# A minibinder interface on a Luteibacter DUF4279 protein

Binding along an exposed β-strand poses a double chemical problem: a partner must match the strand's backbone hydrogen bonds while fitting the side chains around it. On this target, a DUF4279 domain-containing protein from Luteibacter, those surroundings mix aromatic, aliphatic and charged groups.

Target sequence: MTDASLPDADLRQRAPRVRASFRLTSDRHLVDHLKDQLGLEAAHTWQKGDLDDTAINQRRAHGWCLRMPEQRTYTTDTALRELLDALRPRQDEIVTAIKALELDAHFHLDVEVHAGHLPACFWSDANIRAVAIYGASLHAQLIDAPAEGQPADQSMPVSSLAASDIME

Starting binder: MKKLTITLNVSKLSDEEIKKISDQIYKVFKLWEKNGKKGPEVKVSSSDPKKLEKFLKEFKKLLEK

Predicted starting complex, target first:
């Protein structure tokens, strides 16, 4: 007799993990001042040469980043919309800074996906147009995740076999 | 501006899921182009080469239509 009959909890824990972020980077210009100037308290900055979040690699450029809380959702467009909404009160200031400092702007959607729990990678016309206002790139990365609470099968050489680009 | 880059790992997706996600990505591709932007860059990875071939075949069919 087992207590393995919690399907709603399993479904919620298997929903994709979506992390949305927006980054401004520059090889040339320090951007530390954007933290105060833009006034988005959840944002953080770094300088070229700082260690990244893994503490292994050095940052190749100065940067400013607004990172949304991770969420479990099947709708990546919702995650993108929430990020765009967080940026909107400062949109004009951000666009001005991008032009003045020749910043590179990037939207990131990092998505961990369980088999059978595919997220919608549909993004609305309104959200795509909003991304375009910043002159930004949108990067959506979907990666495999093991089932929650189970270790990855490390005996299988999965990651070394089949990285490829279709390159447009 | 810049480009839309969509990166996918399809290693554990079924053939039906690959077809579905390729259709979804194609719709975003068309929307991006309609907004006057250069077409998106789509990068696909998989530990199973057959999954890569399936995605590429489905996506190329859509582009030719």
């Amino acid at each position: 007799m087992t207590d393995a009959s919690l399907p709603d909890a399993d479904l919620r824990q298997r929903a994709p993990r979506v992390r949305a972020s927006f980054r401004l980077t520059s090889d040339r210009h320090l951007v530390d001042h954007l933290k105060d100037q833009l006034g988005l308290e959840a944002a953080h900055t770094w300088q070229k040469g700082d260690l990244d979040d893994t503490a292994i690699n050095q940052r190749r450029a100065h940067g400013w980043c607004l990172r949304m809380p991770e969420q479990r959702t099947y709708t990546t467009d919702t995650a993108l919309r929430e990020l765009l909404d967080a940026l909107r009160p400062r949109q004009d200031e951000i666009v001005t800074a991008i032009k003045a400092l020749e910043l590179d702007a990037h939207f990131h959607l990092d998505v961990e996906v369980h088999a059978g729990h595919l997220p919608a990678c549909f993004w609305s016309d309104a959200n795509i147009r909003a991304v375009a206002i910043y002159g930004a790139s949108l990067h959506a990365q979907l990666i495999d995740a093991p089932a929650e609470g189970q270790p990855a099968d490390q005996s299988m050489p999965v990651s070394s076999l089949a990285a490829s680009d279709i390159m447009e | 501006m810049k480009k839309l880059t969509i990166t996918l790992n399809v290693s554990k997706l079924s053939d039906e899921e690959i077809k579905k996600i390729s259709d979804q990505i194609y719709k975003v591709f068309k929307l991006w182009e309609k907004n006057g932007k250069k077409g998106p860059e789509v990068k696909v990875s998989s530990s199973d080469p057959k999954k890569l071939e399936k995605f590429l075949k489905e996506f190329k069919k859509l582009l030719e239509k």

Binder residues run from 1 to 65, and every residue numbered above 100 belongs to the target. Initially, the binder's first strand pairs with target Leu138, Ala140 and Leu142, while its first helix lies across Leu118, Trp123 and Ile128. Each design is compared with the working design, the best one so far. All structures, and all gains, losses and neutral effects, are estimated by computation rather than measured.

## The first helix and flanking loops

The first design has aspartate in place of Glu17, alanine in place of Val28 and serine in place of Gly39. Predicted affinity increases, and it becomes the working design. Position 17 trades a hydrogen bond to the Gly116 backbone for packing against Leu118. Ala28 still meets Trp123, now joined by binder Leu4, while position 39 remains without a stable contact. No single mutation can be credited.

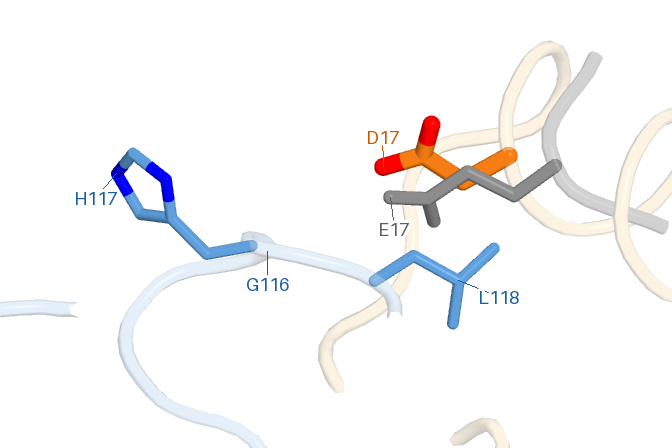
Aspartate in place of Glu17 near Gly116, His117 and Leu118, with the old side chain gray, the new one orange and target residues blue. The close-ups each come from a single predicted structure, whose polar contacts are dashed; the text counts only contacts that most of the models share.

With glycine in place of Lys2, isoleucine in place of Glu41 and leucine in place of Ser46, the next design underperforms in silico and is dropped. Beforehand, Lys2 rests on Gly135 and Ala136, Glu41 grazes Ala162 and Ser46 grazes Pro157. The variant cannot be placed reliably, so the cause remains open.

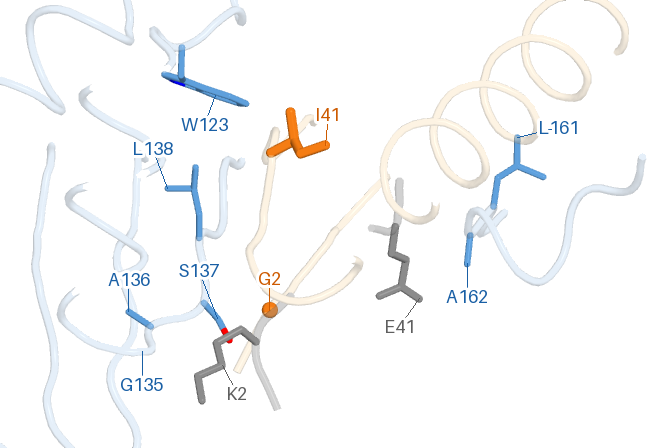
The mutations at positions 2 and 41, overlaid on the earlier pose near target Gly135, Ala136 and Ala162.

Arginine in place of Leu31 is predicted to strengthen binding and is kept. Leucine lies against Trp123, Ser124, Asp125 and Ile128; arginine lies against Phe122, Ser124 and Ile128 and forms a salt bridge with Asp125. Its long stem probably preserves packing while its charged tip complements the carboxylate.

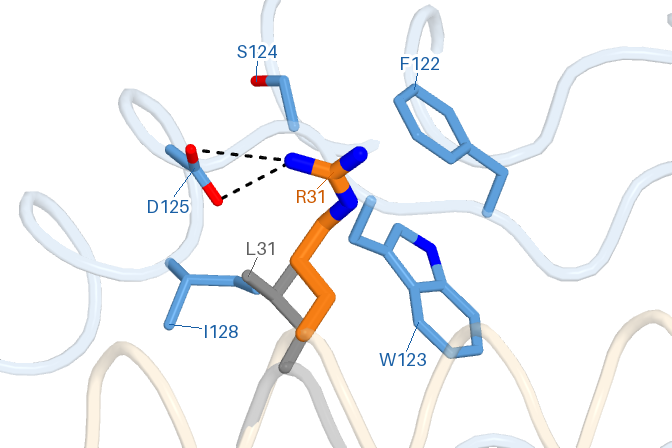
Arginine in place of Leu31, with target Phe122, Asp125 and Ile128.

## The first strand and adjoining helix face

Phenylalanine in place of both Leu4 and Asp17, with isoleucine in place of Leu52, is expected to reduce affinity greatly, and the set is rejected. In the working design, Leu4 sits against Trp123 and Leu138, Asp17 meets Leu118, and Leu52 has no lasting contact. The rings may crowd the interface, but no dependable structure is available to check this.

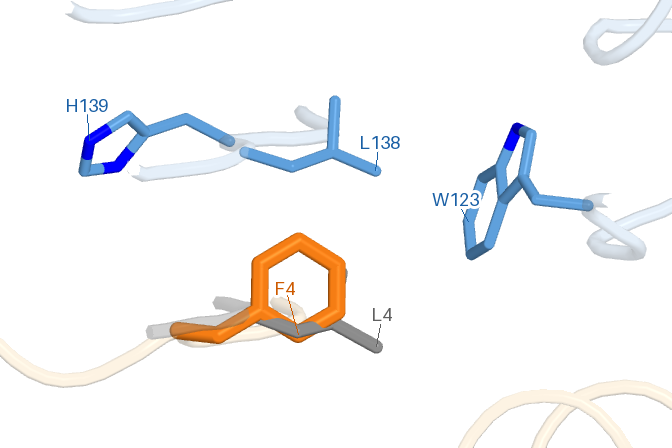
Phenylalanine in place of Leu4, overlaid on the earlier pose beside target Trp123, Leu138 and His139.

Another design combines leucine in place of Thr7, alanine in place of Ile21 and lysine in place of Arg31. Predicted affinity decreases sharply, and none is retained. The mutations alter a paired strand residue beside Gln141, a light contact near Leu118 and Cys121, and the partner of Asp125. Their effects cannot be separated, and the resulting binding geometry is uncertain.

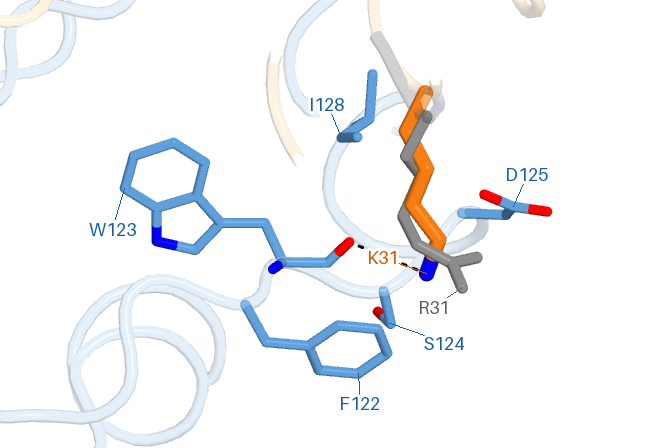
Lysine in place of Arg31, with target Phe122, Ser124 and Asp125.

Valine in place of Met1, arginine in place of Asn35 and phenylalanine in place of Ser45 are together predicted to be harmful and are discarded. Val1 gains contact with Ala132, Phe45 meets Pro157, and Arg35 forms a salt bridge with Asp125. However, Asn35's hydrogen bonds to Asp125 and Arg129 disappear, as does Arg31's packing against Ile128. A second arginine may disturb a polar patch that is already well matched.

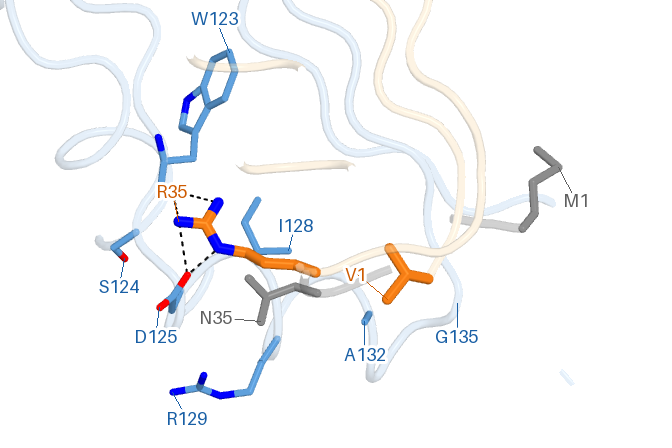
Arginine in place of Asn35 and valine in place of Met1, with target Asp125, Arg129 and Ala132.

Tyrosine in place of Arg31 is predicted to weaken binding markedly, so arginine stays. The ring only brushes Trp123 and Ser124, and the salt bridge is gone. Hydrogen bonds from Gln24 to the Cys121 backbone and from Asn35 to Asp125 also vanish, suggesting that Arg31 helps seat the whole helix.

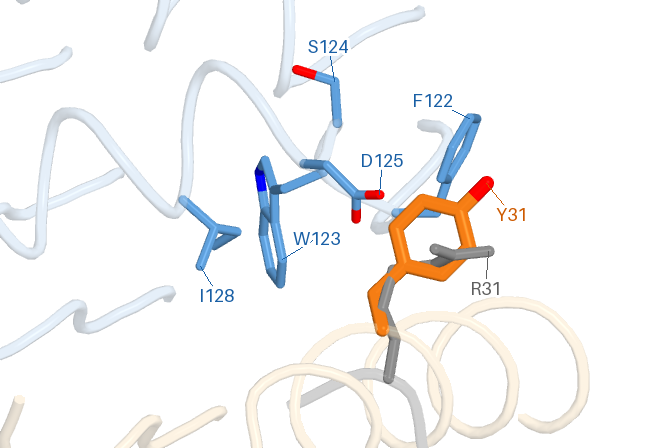
Tyrosine in place of Arg31, with target Trp123, Ser124 and Asp125.

A design with tyrosine in place of Leu8 underperforms in silico and is set aside. Either residue touches Leu142 only lightly, and the binder's N-terminus actually gains contacts, so the interface does not explain the loss.

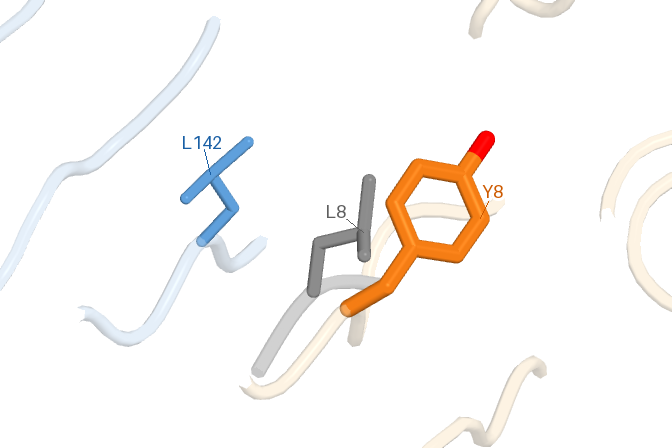
Tyrosine in place of Leu8, beside target Leu142.

Proline in place of Ile6 is expected to reduce affinity severely and is rejected. Isoleucine leans on Trp123 from the middle of the pairing strand, whereas the variant has no reliable placement. Proline lacks an amide hydrogen and restricts the backbone, so it probably distorts this strand.

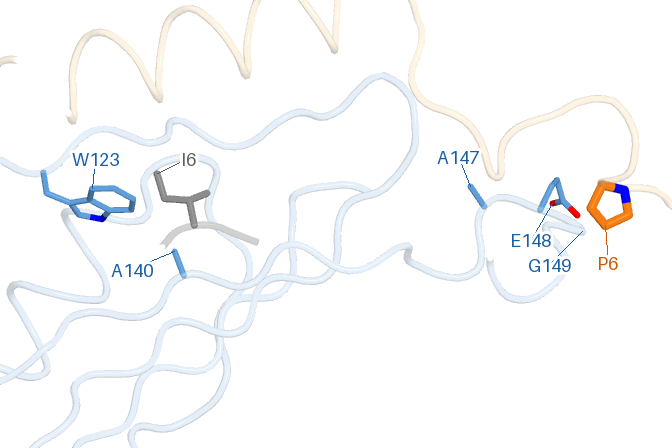
Proline in place of Ile6, overlaid on the earlier pose near target Trp123 and Ala140.

## Around the target's C-terminal segment

Glycine in place of Ser47 is predicted to be harmless, but is not adopted. Neither loop residue engages the target steadily. New contacts from binder Asn9 and Val10 to the stretch from Leu142 to Asp144 bring no evident advantage.

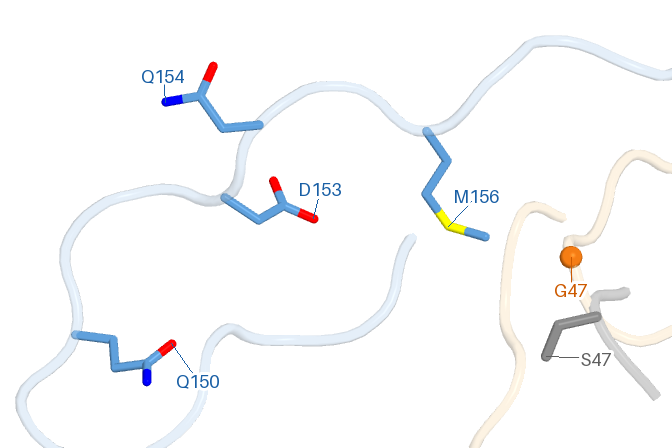
Glycine in place of Ser47, with target Asp153, Gln154 and Met156.

With arginine in place of Val42, predicted affinity decreases steeply, and valine is retained. This second-strand residue lies at the fringe of Ala163 and Ser164. A long, charged replacement may disrupt local packing, although the variant yields no trustworthy pose.

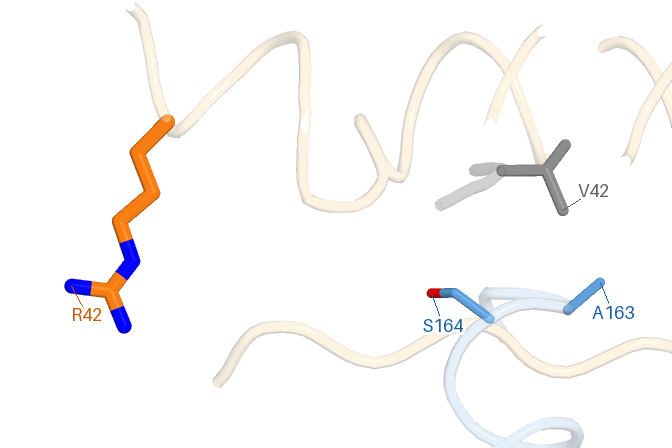
Arginine in place of Val42, overlaid on the earlier pose near target Ala163 and Ser164.

Proline in place of Glu41 is predicted to weaken binding and is not kept. A faint contact with Ser164 is lost and the binder shifts, with Asn9 and Val10 gaining contacts. Here too, proline may be a poor fit for a strand.

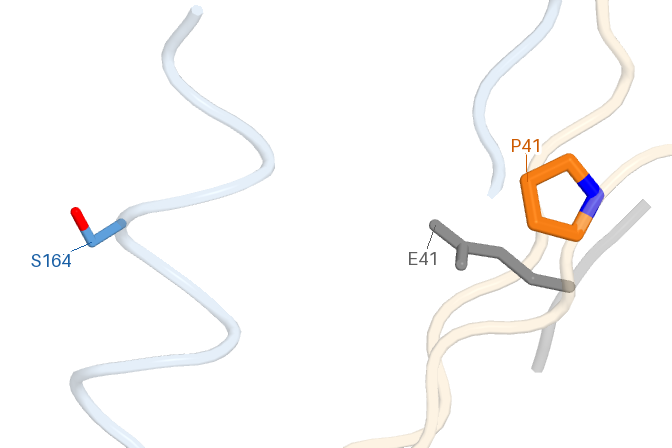
Proline in place of Glu41, with target Ser164.

Aspartate in place of Lys2, serine in place of Thr5 and tyrosine in place of Ser47 leave predicted affinity essentially unchanged, and the working design stands. Position 2 remains marginal, and Tyr47 reaches Met156 in a shifted pose. Ser5 preserves the pairing with Leu138 and Ala140, as is reasonable for bonds made by the backbone.

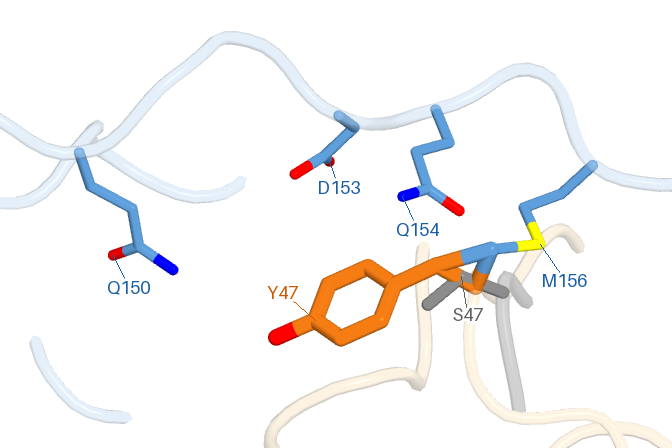
Tyrosine in place of Ser47, with target Gln154 and Met156.

Glutamate in place of Lys60 is predicted to be neutral and is not carried forward. This second-helix position goes from no stable contact to grazing Ile166, so it is probably too peripheral for the charge reversal to matter.

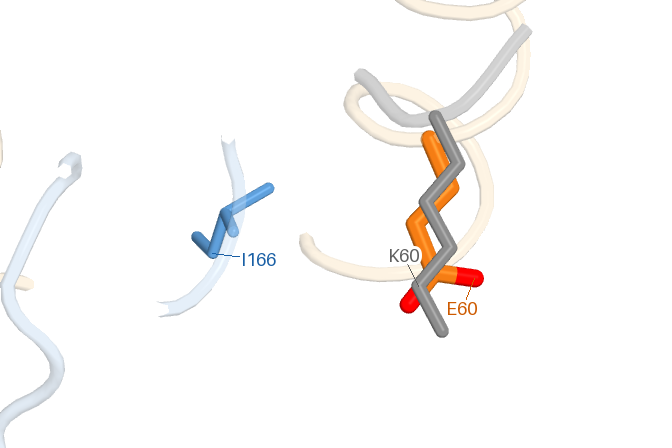
Glutamate in place of Lys60, near target Ile166.

The design with tryptophan in place of Phe29, tyrosine in place of Val44 and asparagine in place of Ser47 underperforms in silico and is dropped. Phe29's packing against Met167 is lost, along with Val44's light contact with Ser160 and Leu161. Although all are larger, none of the replacements holds a contact with the target.

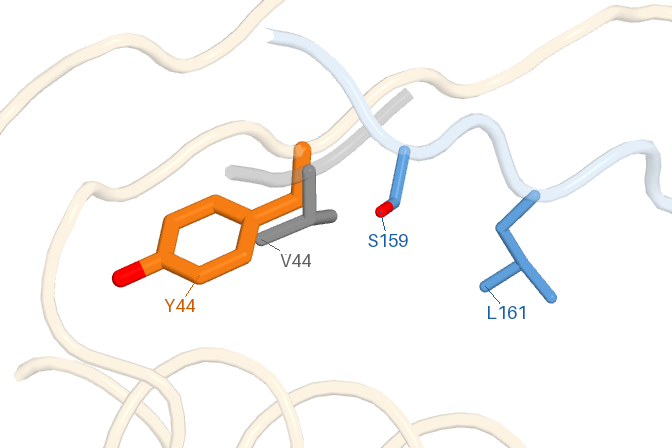
Tyrosine in place of Val44, with target Ser159 and Leu161.

Arginine in place of Phe29 is predicted to be very harmful, so phenylalanine remains. The ring rests against Met167, which arginine scarcely reaches. Methionine's nonpolar side chain likely suits an aromatic neighbor better than a charged one.

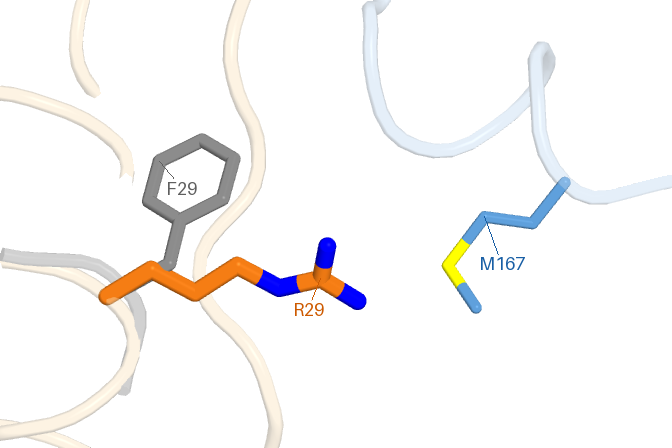
Arginine in place of Phe29, beside target Met167.

## The first strand, connecting loop and first helix

Tyrosine in place of Leu13 is expected to enhance affinity and enters the working design. Both residues pack against Leu118, but the broader ring may cover this nonpolar surface more fully. Elsewhere, binder Glu41 gains contact with Ala162.

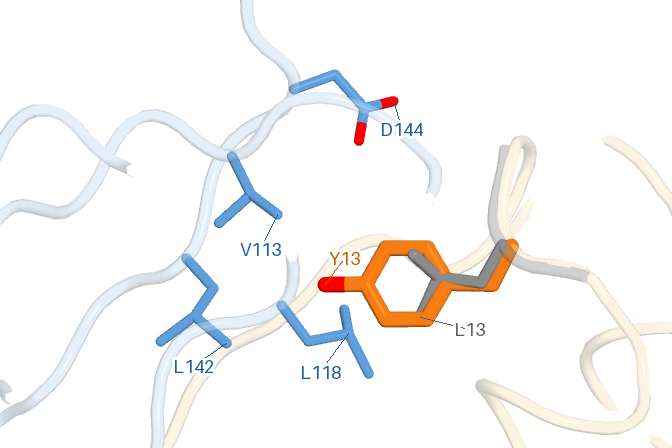
Tyrosine in place of Leu13, with target Val113, Leu118, Leu142 and Asp144.

Valine in place of Lys3, leucine in place of Thr7 and lysine in place of Arg31 are predicted to weaken binding greatly and are discarded. Backbone pairing survives, but Thr7's hydrogen bond to His139 does not. Lys31 keeps the Asp125 salt bridge and bonds to the Trp123 backbone, yet lacks arginine's packing. Both designs containing Leu7 and Lys31 fare badly, although neither isolates either mutation.

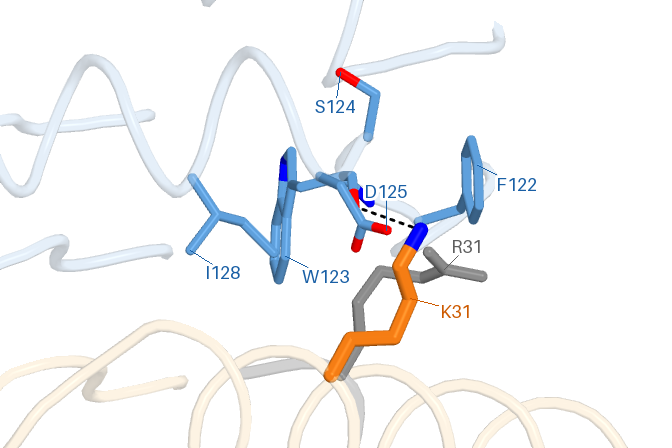
Lysine in place of Arg31, with target Trp123, Asp125 and Ile128.

Threonine in place of Glu33 is predicted to be harmless, and the working design is left as it is. Closer packing against Met167, and of binder Phe59 against Leu161, may be offset by the loss of His139 contacts from Thr5 and Thr7.

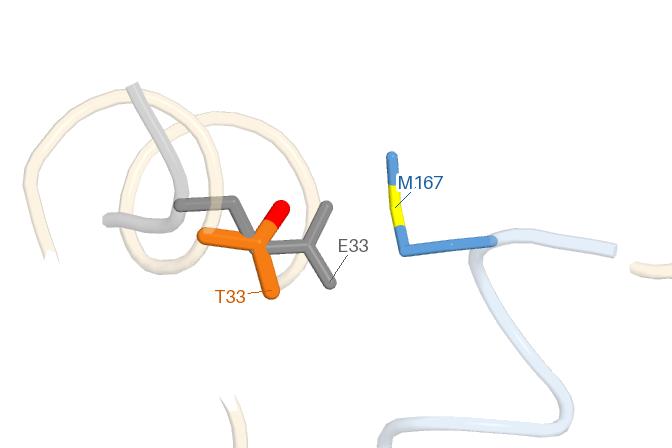
Threonine in place of Glu33, beside target Met167.

## The assembled interface

The best design carries Tyr13, Asp17, Ala28, Arg31 and Ser39. It far outperforms the starting binder in silico, and its interface is predicted with confidence.

Final binder: MKKLTITLNVSKYSDEDIKKISDQIYKAFKRWEKNGKKSPEVKVSSSDPKKLEKFLKEFKKLLEK

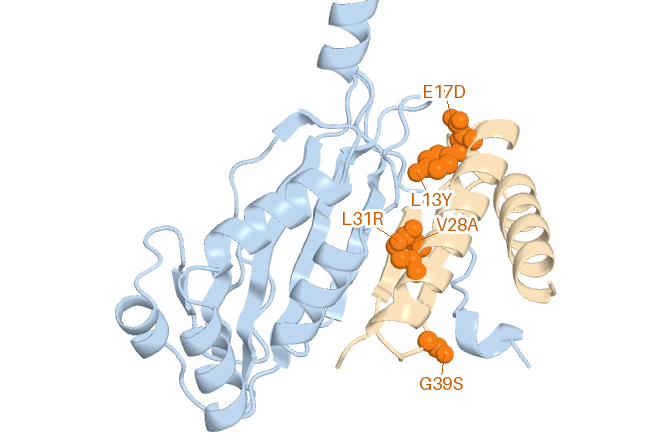
The final complex, with the target pale blue, the binder pale orange and side chains that differ from the start as orange spheres.

The predictions favor an intact strand in which binder positions 3, 5 and 7 pair with target Leu138, Ala140 and Leu142. Nonpolar Leu4, Ile6 and Ala28 meet Trp123, and threonine at position 7 offers a hydrogen bond to His139. The best-supported side-chain preference is arginine at position 31, which combines packing with a salt bridge to Asp125, while nearby Asn35 bonds to Asp125 and Arg129. Aromatic residues are favored at two sites: tyrosine at position 13 against Leu118, and phenylalanine at position 29 facing the target's C-terminal helix.

The predictions disfavor proline in either strand, arginine at nonpolar positions 29 and 42, and tyrosine at positions 8 and 31. Positions 33, 47 and 60 each tolerate a single mutation without benefit, and additional contacts alone do not reliably raise predicted affinity.